The target is a C_GCAxxG_C_C family protein from Bacillota.

Target sequence: MTLSELAVQEYTNGFNCSESIIRASNDYYDLNLHEEDMKMMAGFGSGMYTGLTCGALSASIAALSKKIIETKAHDQLDEIRPLSQKVVASFNKKLGHTQCAQIKPKHYTKEHKCKETVRLAAQSLEEVLSQEL

Starting nanobody, numbered sequentially along the chain: EVQLQASGGGFVQPGGSLRLSCAASGATVSDLTMGWFRQAPGKEREFVSAINAFVPGKHYYADSVKGRFTISRDNSKNTVYLQMNSLRAEDTATYYCAWLNFGSDDDDHIYWGQGTQVTVSS

Backbone model:
């Protein structure tokens, strides 16, 4: 299964967009996160429930961080900074925006909720990581 | 129950101005992330502007209206406004106000008010 398919599956099981991405990424990239660890993503749903940064984007950066960083970001800026910038850029290209308040009017439907946003966010993460890791 | 009523539409010449109002009942407008959307005949409804309830001063605008439209709210009147300046023919549409709901369990994220017609023509 692709990262997108796993993420949509988690979303369909009742997880929010942020939880869906981190849970799918954990399985897909073998991140070694436990259930207790992944709970920290719950509050990032719906742009931290304020319409700010999309929770799927936040979780994508969290997954990237877990995969790349050994100790601290400042020791690996030459890796984490360009990769984070690429993930955000790819997300913005696919969704048109990075904030939930601007994404939902375009991509949310009553029938499918935010599945398309979750799918596209996972595609962005997978594309970036498959290119140059 | 939150109810939204948009008003203030009308006929205006290119370059003119209008101010739309969205009155809320059943909630305090300062607690609502409110948005303006528009729909022209034969086109899909599009985002115009929004004012975030949770981040003071956080306003959003579609690229097509930046610099011409200003969103604001007046808590004393429980009303959100859209000031539309330098109007163009392509701004002709039915304008809707909406509540952008970020606190639900993903059921309904956008609640629509009644529309008001804006027509820009010479």

Every structure and binding effect described here is computed, not measured.

## Design 1: position 55

Does V to I at position 55 make the binder stick better to the target?

Prediction: No, binding stays roughly where it was. In the binder's CDR2 loop, both V55 and the slightly larger isoleucine rest against target L52, so the extra carbon seems to add little. The starting nanobody remains the parent sequence, the best so far and the basis for the next design.

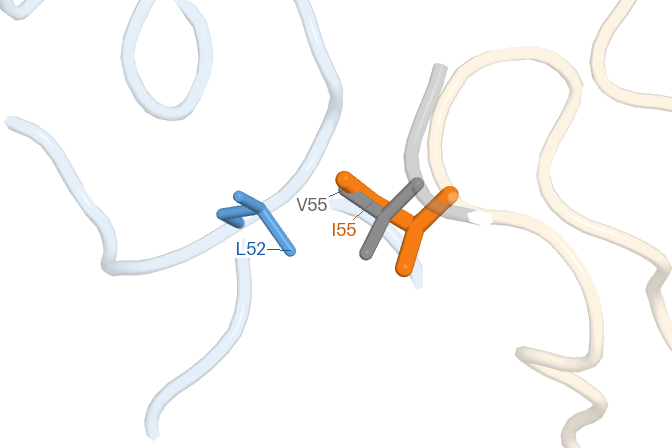
V to I at position 55 beside target L52, with the old side chain gray, the new one orange and target residues blue. Here and below, any dashes link polar atoms that lie close in one sampled model; the text counts only contacts that most of the models share.

## Design 2: position 102

Does F to E at position 102 reduce the binder's affinity?

Prediction: Yes, affinity seems to fall sharply. The ring of F102, in CDR3, nestles between target loop residues S46, Y49, T50 and G51 and helix residues C100, A101 and K104. With glutamate, no reliable bound arrangement emerges, probably because a charged group cannot replace that broad nonpolar surface. F102 stays.

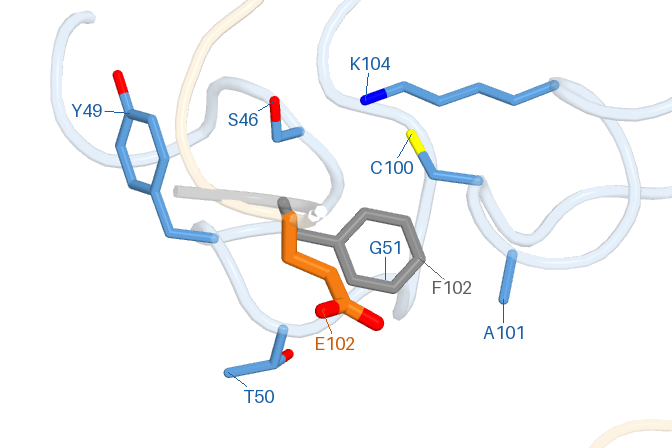
F to E at position 102 among target S46, Y49, T50, G51, C100, A101 and K104.

## Design 3: positions 34, 100 and 109

Take M to L at position 34, L to W at position 100 and H to D at position 109 together: better binder, worse binder, or equivalent?

Prediction: Equivalent. Position 34, in CDR1, has no lasting target contact either way. In CDR3, L100 only grazes target A101, whereas tryptophan hydrogen-bonds to its backbone and lies against target P105. Aspartate at 109 still touches target Y108 but loses histidine's hydrogen bond and packing with target K104. Gains and losses may cancel, and none of the mutations is kept.

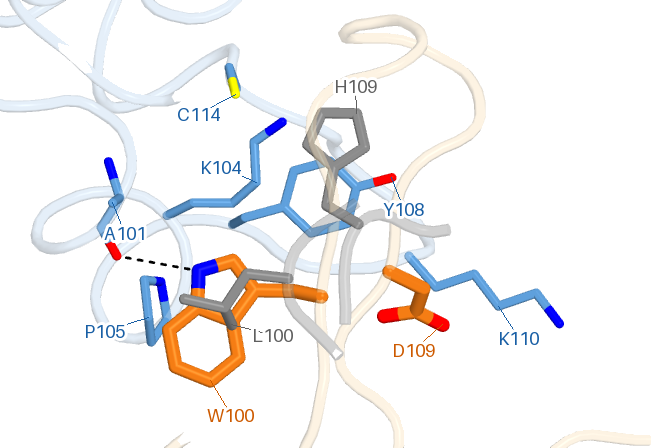
L to W at position 100 and H to D at position 109 near target A101, K104, P105 and Y108.

## Design 4: position 106

Suppose we introduce D to N at position 106. What happens to binding?

Prediction: Binding stays put. Both side chains at this CDR3 position merely brush target K113, which suggests that the negative charge contributes little here. The parent sequence is unchanged.

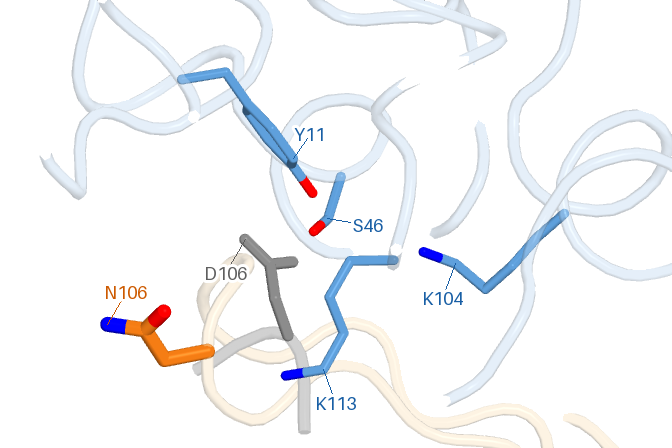
D to N at position 106 near target Y11, S46, K104 and K113.

## Design 5: position 100

What does L to Q at position 100 do to binding?

Prediction: Nothing notable; binding holds steady. Glutamine goes beyond leucine's glancing touch, hydrogen-bonding to the backbone of target A101 and packing against A101 and P105. Binder D106 also gains a salt bridge to target K113. These additions bring no clear benefit, perhaps because polar groups give up bonds to water to make them. L100 stays.

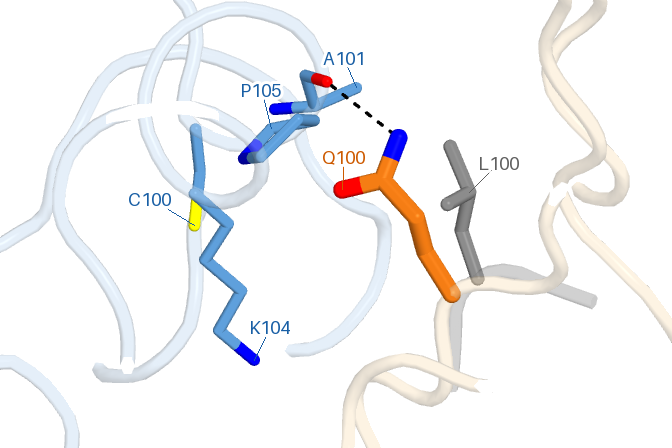
L to Q at position 100 beside target C100, A101, K104 and P105.

## Design 6: position 104

Does S to D at position 104 help the binder hold on to the target?

Prediction: Yes, it improves binding. Neither residue at this CDR3 position makes a lasting target contact, though binder D108 now packs against target K110. The direct contacts do not explain the gain; aspartate may influence the loop's shape or suit the lysine-rich target surface. This design becomes the parent sequence.

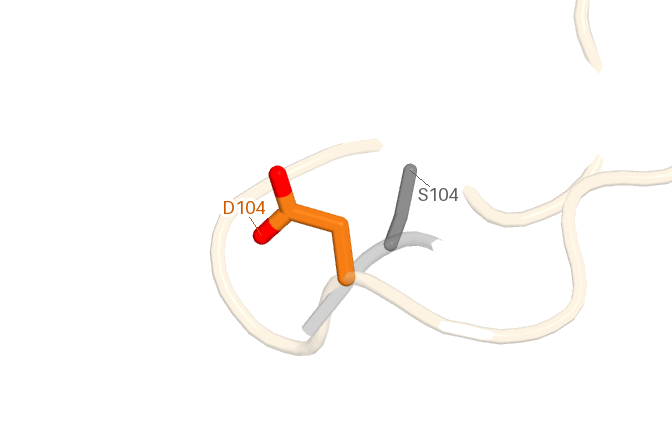
S to D at position 104, with no target residue near enough to be drawn.

## Design 7: position 109

Does H to Y at position 109 lower affinity for the target?

Prediction: No, affinity seems steady. Tyrosine keeps histidine's packing against target K104 and Y108 and reaches P105 too, but gives up hydrogen bonds to K104 and Y108. Binder I110 also loses its contact with target Y108. The trade appears even, and H109 stays.

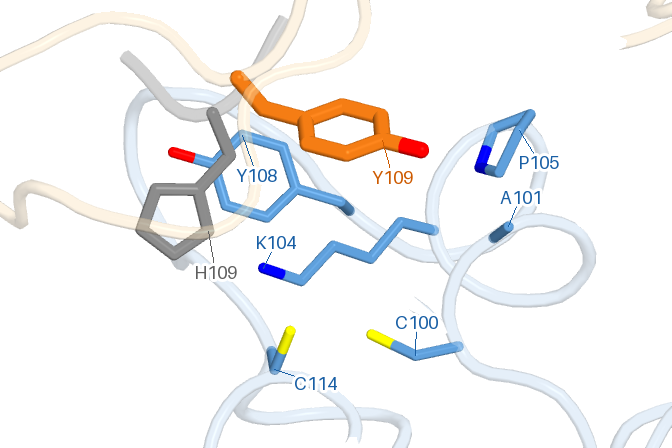
H to Y at position 109 beside target K104, P105 and Y108.

## Design 8: position 103

Evaluate G to S at position 103: better binder, worse binder, or equivalent?

Prediction: Worse binder. G103, in CDR3, skims target S46 and Y49, while serine makes no lasting contact. Binder H109 loses its backbone hydrogen bond to target Y108, I110 leaves that same residue, and framework F47 slides from target P105 to Q102. Binder K58 and L100 gain contacts with target L52 and A101, respectively. In this sequence, serine seems to unsettle the loop's fit, and it is not kept.

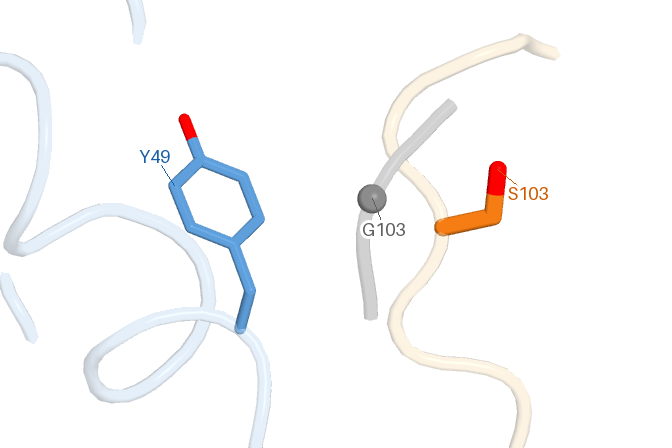
G to S at position 103 near target Y49.

## Design 9: position 109

What happens to binding if we introduce H to V at position 109?

Prediction: Binding decreases. Valine retains none of histidine's hydrogen bonds or packing with target K104 and Y108, and neighbouring binder D108 loses its salt bridge and packing with target K110. A short, branched side chain seems unable to span this patch. H109 stays.

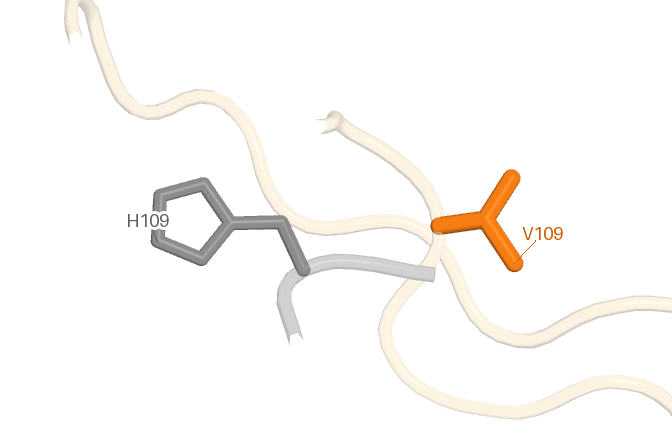
H to V at position 109, with the old binder laid onto the new pose and no target residue near enough to be drawn.

## Design 10: positions 52, 102 and 110

What do N to V at position 52, F to L at position 102 and I to P at position 110 together do to binding?

Prediction: They weaken binding. In CDR2, valine touches target L52 but cannot make asparagine's hydrogen bond to the backbone of target T50. L102 forms backbone hydrogen bonds to target S46 and K104 in place of the ring's extensive packing, and P110 lacks isoleucine's contact with target Y108. The binder shifts, pulling its F54 and V55 off the target loop while making a few new contacts elsewhere. No single mutation can be blamed, and all are dropped.

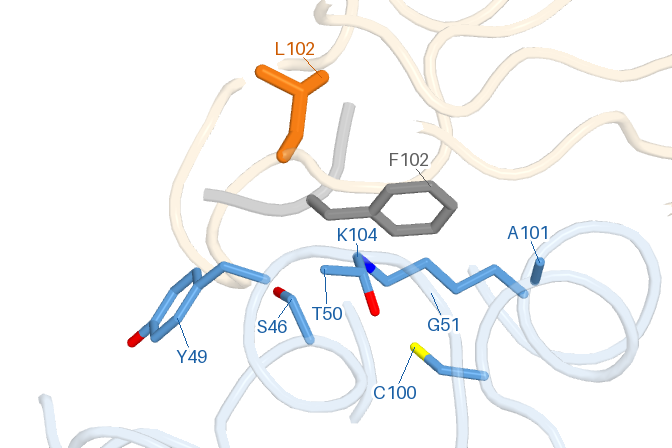
F to L at position 102 among target S46, Y49, T50, G51, C100, A101 and K104.

## Design 11: position 110

Does I to S at position 110 make the binder stick better?

Prediction: No, it makes binding worse. I110, near the end of CDR3, leans on target Y108, but the small, polar serine has no lasting contact. Binder D108 also lets go of target K110, and H109 loses its hydrogen bond to target K104. Isoleucine may help hold its neighbours in place, and it stays.

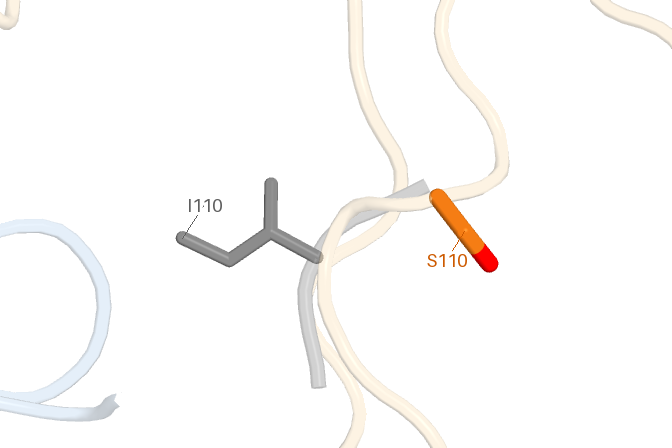
I to S at position 110, with the old binder laid onto the new pose and no target residue near enough to be drawn.

## Design 12: positions 28, 105 and 109

Do T to P at position 28, D to E at position 105 and H to Y at position 109 together reduce affinity?

Prediction: No, affinity seems to increase. Position 28, in CDR1, has no lasting target contact before or after. In CDR3, D105 only grazes target G14 and K113, while the longer glutamate hydrogen-bonds to target Y11 and packs against N16. Y109 lies across target K104, P105 and Y108, losing histidine's hydrogen bond to K104 but keeping the backbone one to Y108. Binder I110 leaves target Y108.

Tyrosine alone made no clear difference in design 7, so the gain probably needs at least one of the other mutations. All three enter the parent sequence.

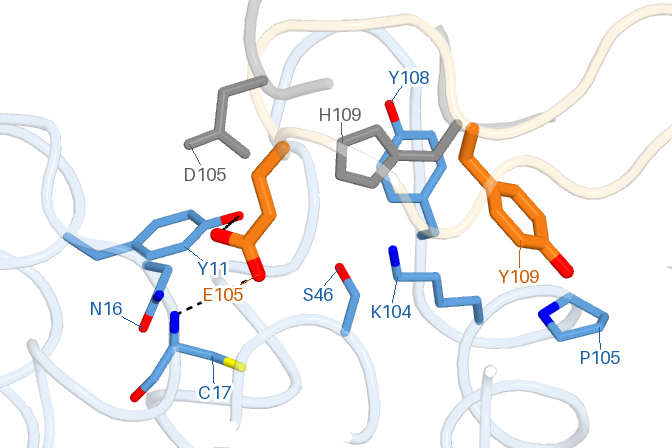
D to E at position 105 and H to Y at position 109 near target Y11, N16, K104, P105 and Y108.

## Design 13: position 54

Evaluate F to G at position 54: better binder, worse binder, or equivalent?

Prediction: A much worse binder. F54, in CDR2, rests its ring on target T50, and with glycine no dependable bound arrangement is found. Removing the ring loses that packing and may also make the loop too flexible. F54 stays.

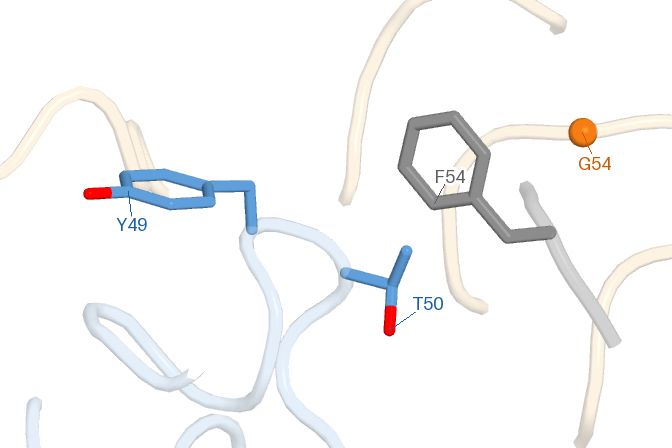
F to G at position 54 beside target Y49 and T50.

## Design 14: position 103

Suppose we introduce G to S at position 103 into the current parent sequence. What happens to binding?

Prediction: Binding increases. Glycine skims target S46 and Y49, and serine only Y49. Further along the loop, binder D107 now packs against target K110, while D108 loses its packing and salt bridge there. These contacts do not clearly explain the gain. The same mutation was unfavorable in design 8, so its effect appears to depend on the three mutations adopted since. S103 joins the parent sequence.

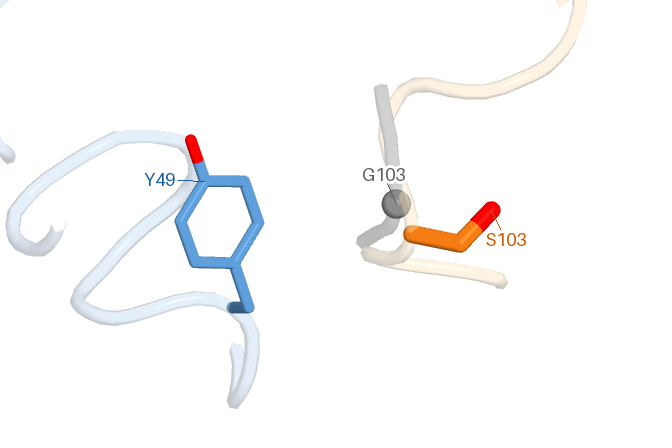
G to S at position 103 near target Y49.

## Design 15: positions 103, 104 and 109

What do S to A at position 103, D to S at position 104 and Y to F at position 109 together do to binding?

Prediction: They weaken binding. Alanine brushes target Y49 much as serine does. Binder D104, which in this parent sequence packs against Y49, gives way to a serine that only grazes target S46. F109 keeps tyrosine's packing and adds a backbone hydrogen bond to target Y108, while smaller contacts shuffle along CDR3. Losing D104 is a plausible cause, given design 6, but is not tested alone here. None of the mutations is kept.

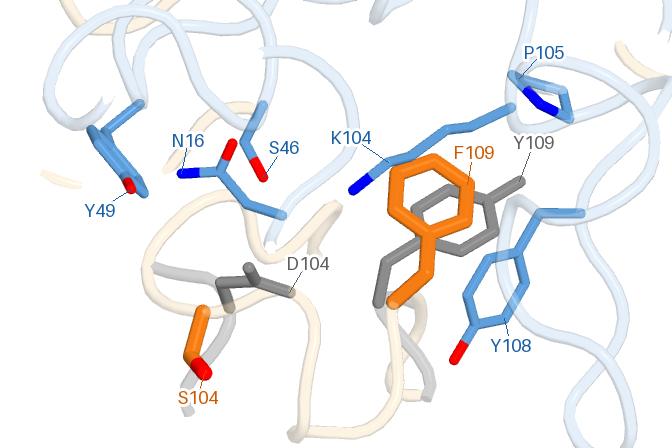
D to S at position 104 and Y to F at position 109 near target S46, Y49, K104, P105 and Y108.

## Design 16: position 104

Does D to W at position 104 give the binder a better grip?

Prediction: No, it makes binding far worse. Tryptophan loses aspartate's packing against target Y49 and finds no lasting contact of its own. Binder D108 replaces D107 at target K110, regaining its salt bridge. The loss of charge, the added bulk or both may disturb the loop. D104 stays.

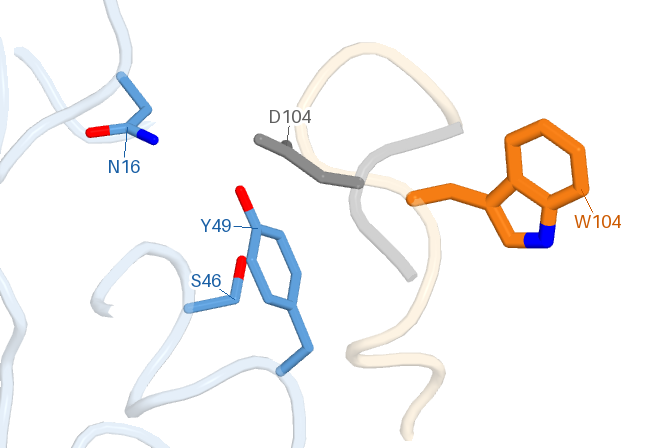
D to W at position 104 near target N16, S46 and Y49.

## Design 17: positions 54, 103 and 109

Do F to W at position 54, S to L at position 103 and Y to R at position 109 together reduce affinity?

Prediction: Yes, affinity seems to drop steeply. W54 still rests on target T50, but L103 loses serine's light touch on target Y49. R109 keeps target Y108, abandons K104 and P105, and brings a positive charge close to target K110. Binder D107 loses its hold on target Y108 and K110, although other CDR3 residues gain contacts. Charge repulsion is a likely contributor, but the effects cannot be separated. The parent sequence is unchanged.

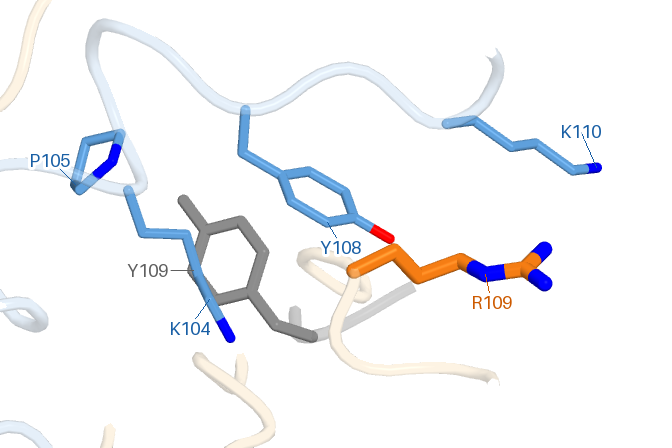
Y to R at position 109 beside target K104, P105, Y108 and K110.

## Design 18: position 109

Evaluate Y to D at position 109: better binder, worse binder, or equivalent?

Prediction: Worse binder. Aspartate still touches target K104 and Y108, adding a salt bridge to the first and a backbone hydrogen bond to the second, but no longer reaches P105. Binder I110 regains target Y108, while framework Y60 loses packing against target Q99 and D107 leaves target K110. In this sequence, an exposed salt bridge seems worth less than the ring's broad contact. Y109 stays.

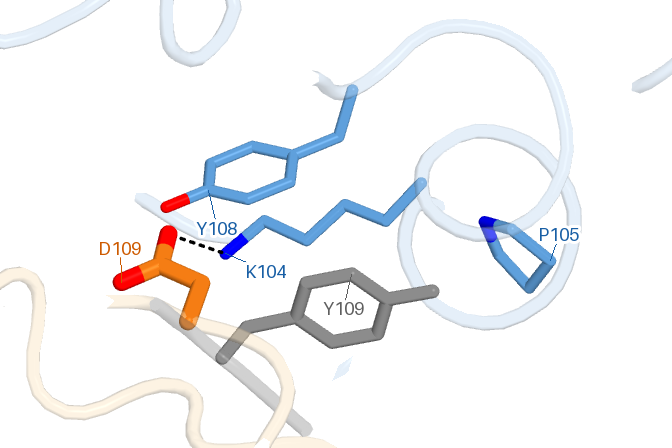
Y to D at position 109 beside target K104, P105 and Y108.

## The resulting nanobody

Design 14 is the best overall, with a confidently modelled interface and predicted binding far better than the start. It carries T to P at position 28, G to S at position 103, S to D at position 104, D to E at position 105 and H to Y at position 109.

Final sequence: EVQLQASGGGFVQPGGSLRLSCAASGAPVSDLTMGWFRQAPGKEREFVSAINAFVPGKHYYADSVKGRFTISRDNSKNTVYLQMNSLRAEDTATYYCAWLNFSDEDDDYIYWGQGTQVTVSS

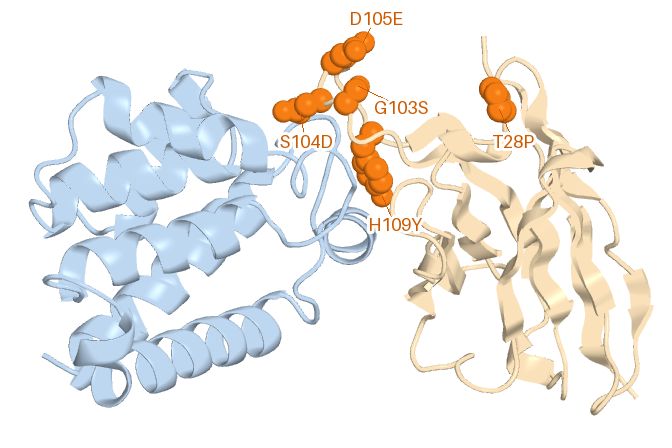
The whole final complex, with the target pale blue, the binder pale orange and the side chains that differ from the start as orange spheres.

## What this target wants

The predictions favor two aromatic anchors on the binder: F102, between the target's Y49–G51 loop and its C100–K104 helix, and F54, on target T50. Around them, binder N52 hydrogen-bonds to the backbone of T50, and valine or isoleucine at 55 covers target L52. The framework contributes too, with F37 and F47 on target P105 and Y60 against target Q99, A101 and Q102, though these positions are never varied.

In CDR3, the predictions favor aspartate at 104, a ring such as tyrosine or histidine at 109 against target K104 and Y108, and isoleucine over serine at 110. Binder D107 holds target Y108 and K110. Serine at 103 is favored only alongside P28, E105 and Y109, while positions 100 and 106 tolerate the changes tried.

The predictions argue against glutamate at 102, glycine at 54, tryptophan at 104, and valine at 109 or aspartate in place of Y109. Less certainly, they discourage a positive charge near target K110. Extra hydrogen bonds and salt bridges do not reliably improve predicted binding, so preserve the aromatic packing first and judge each CDR3 mutation in the sequence that will carry it.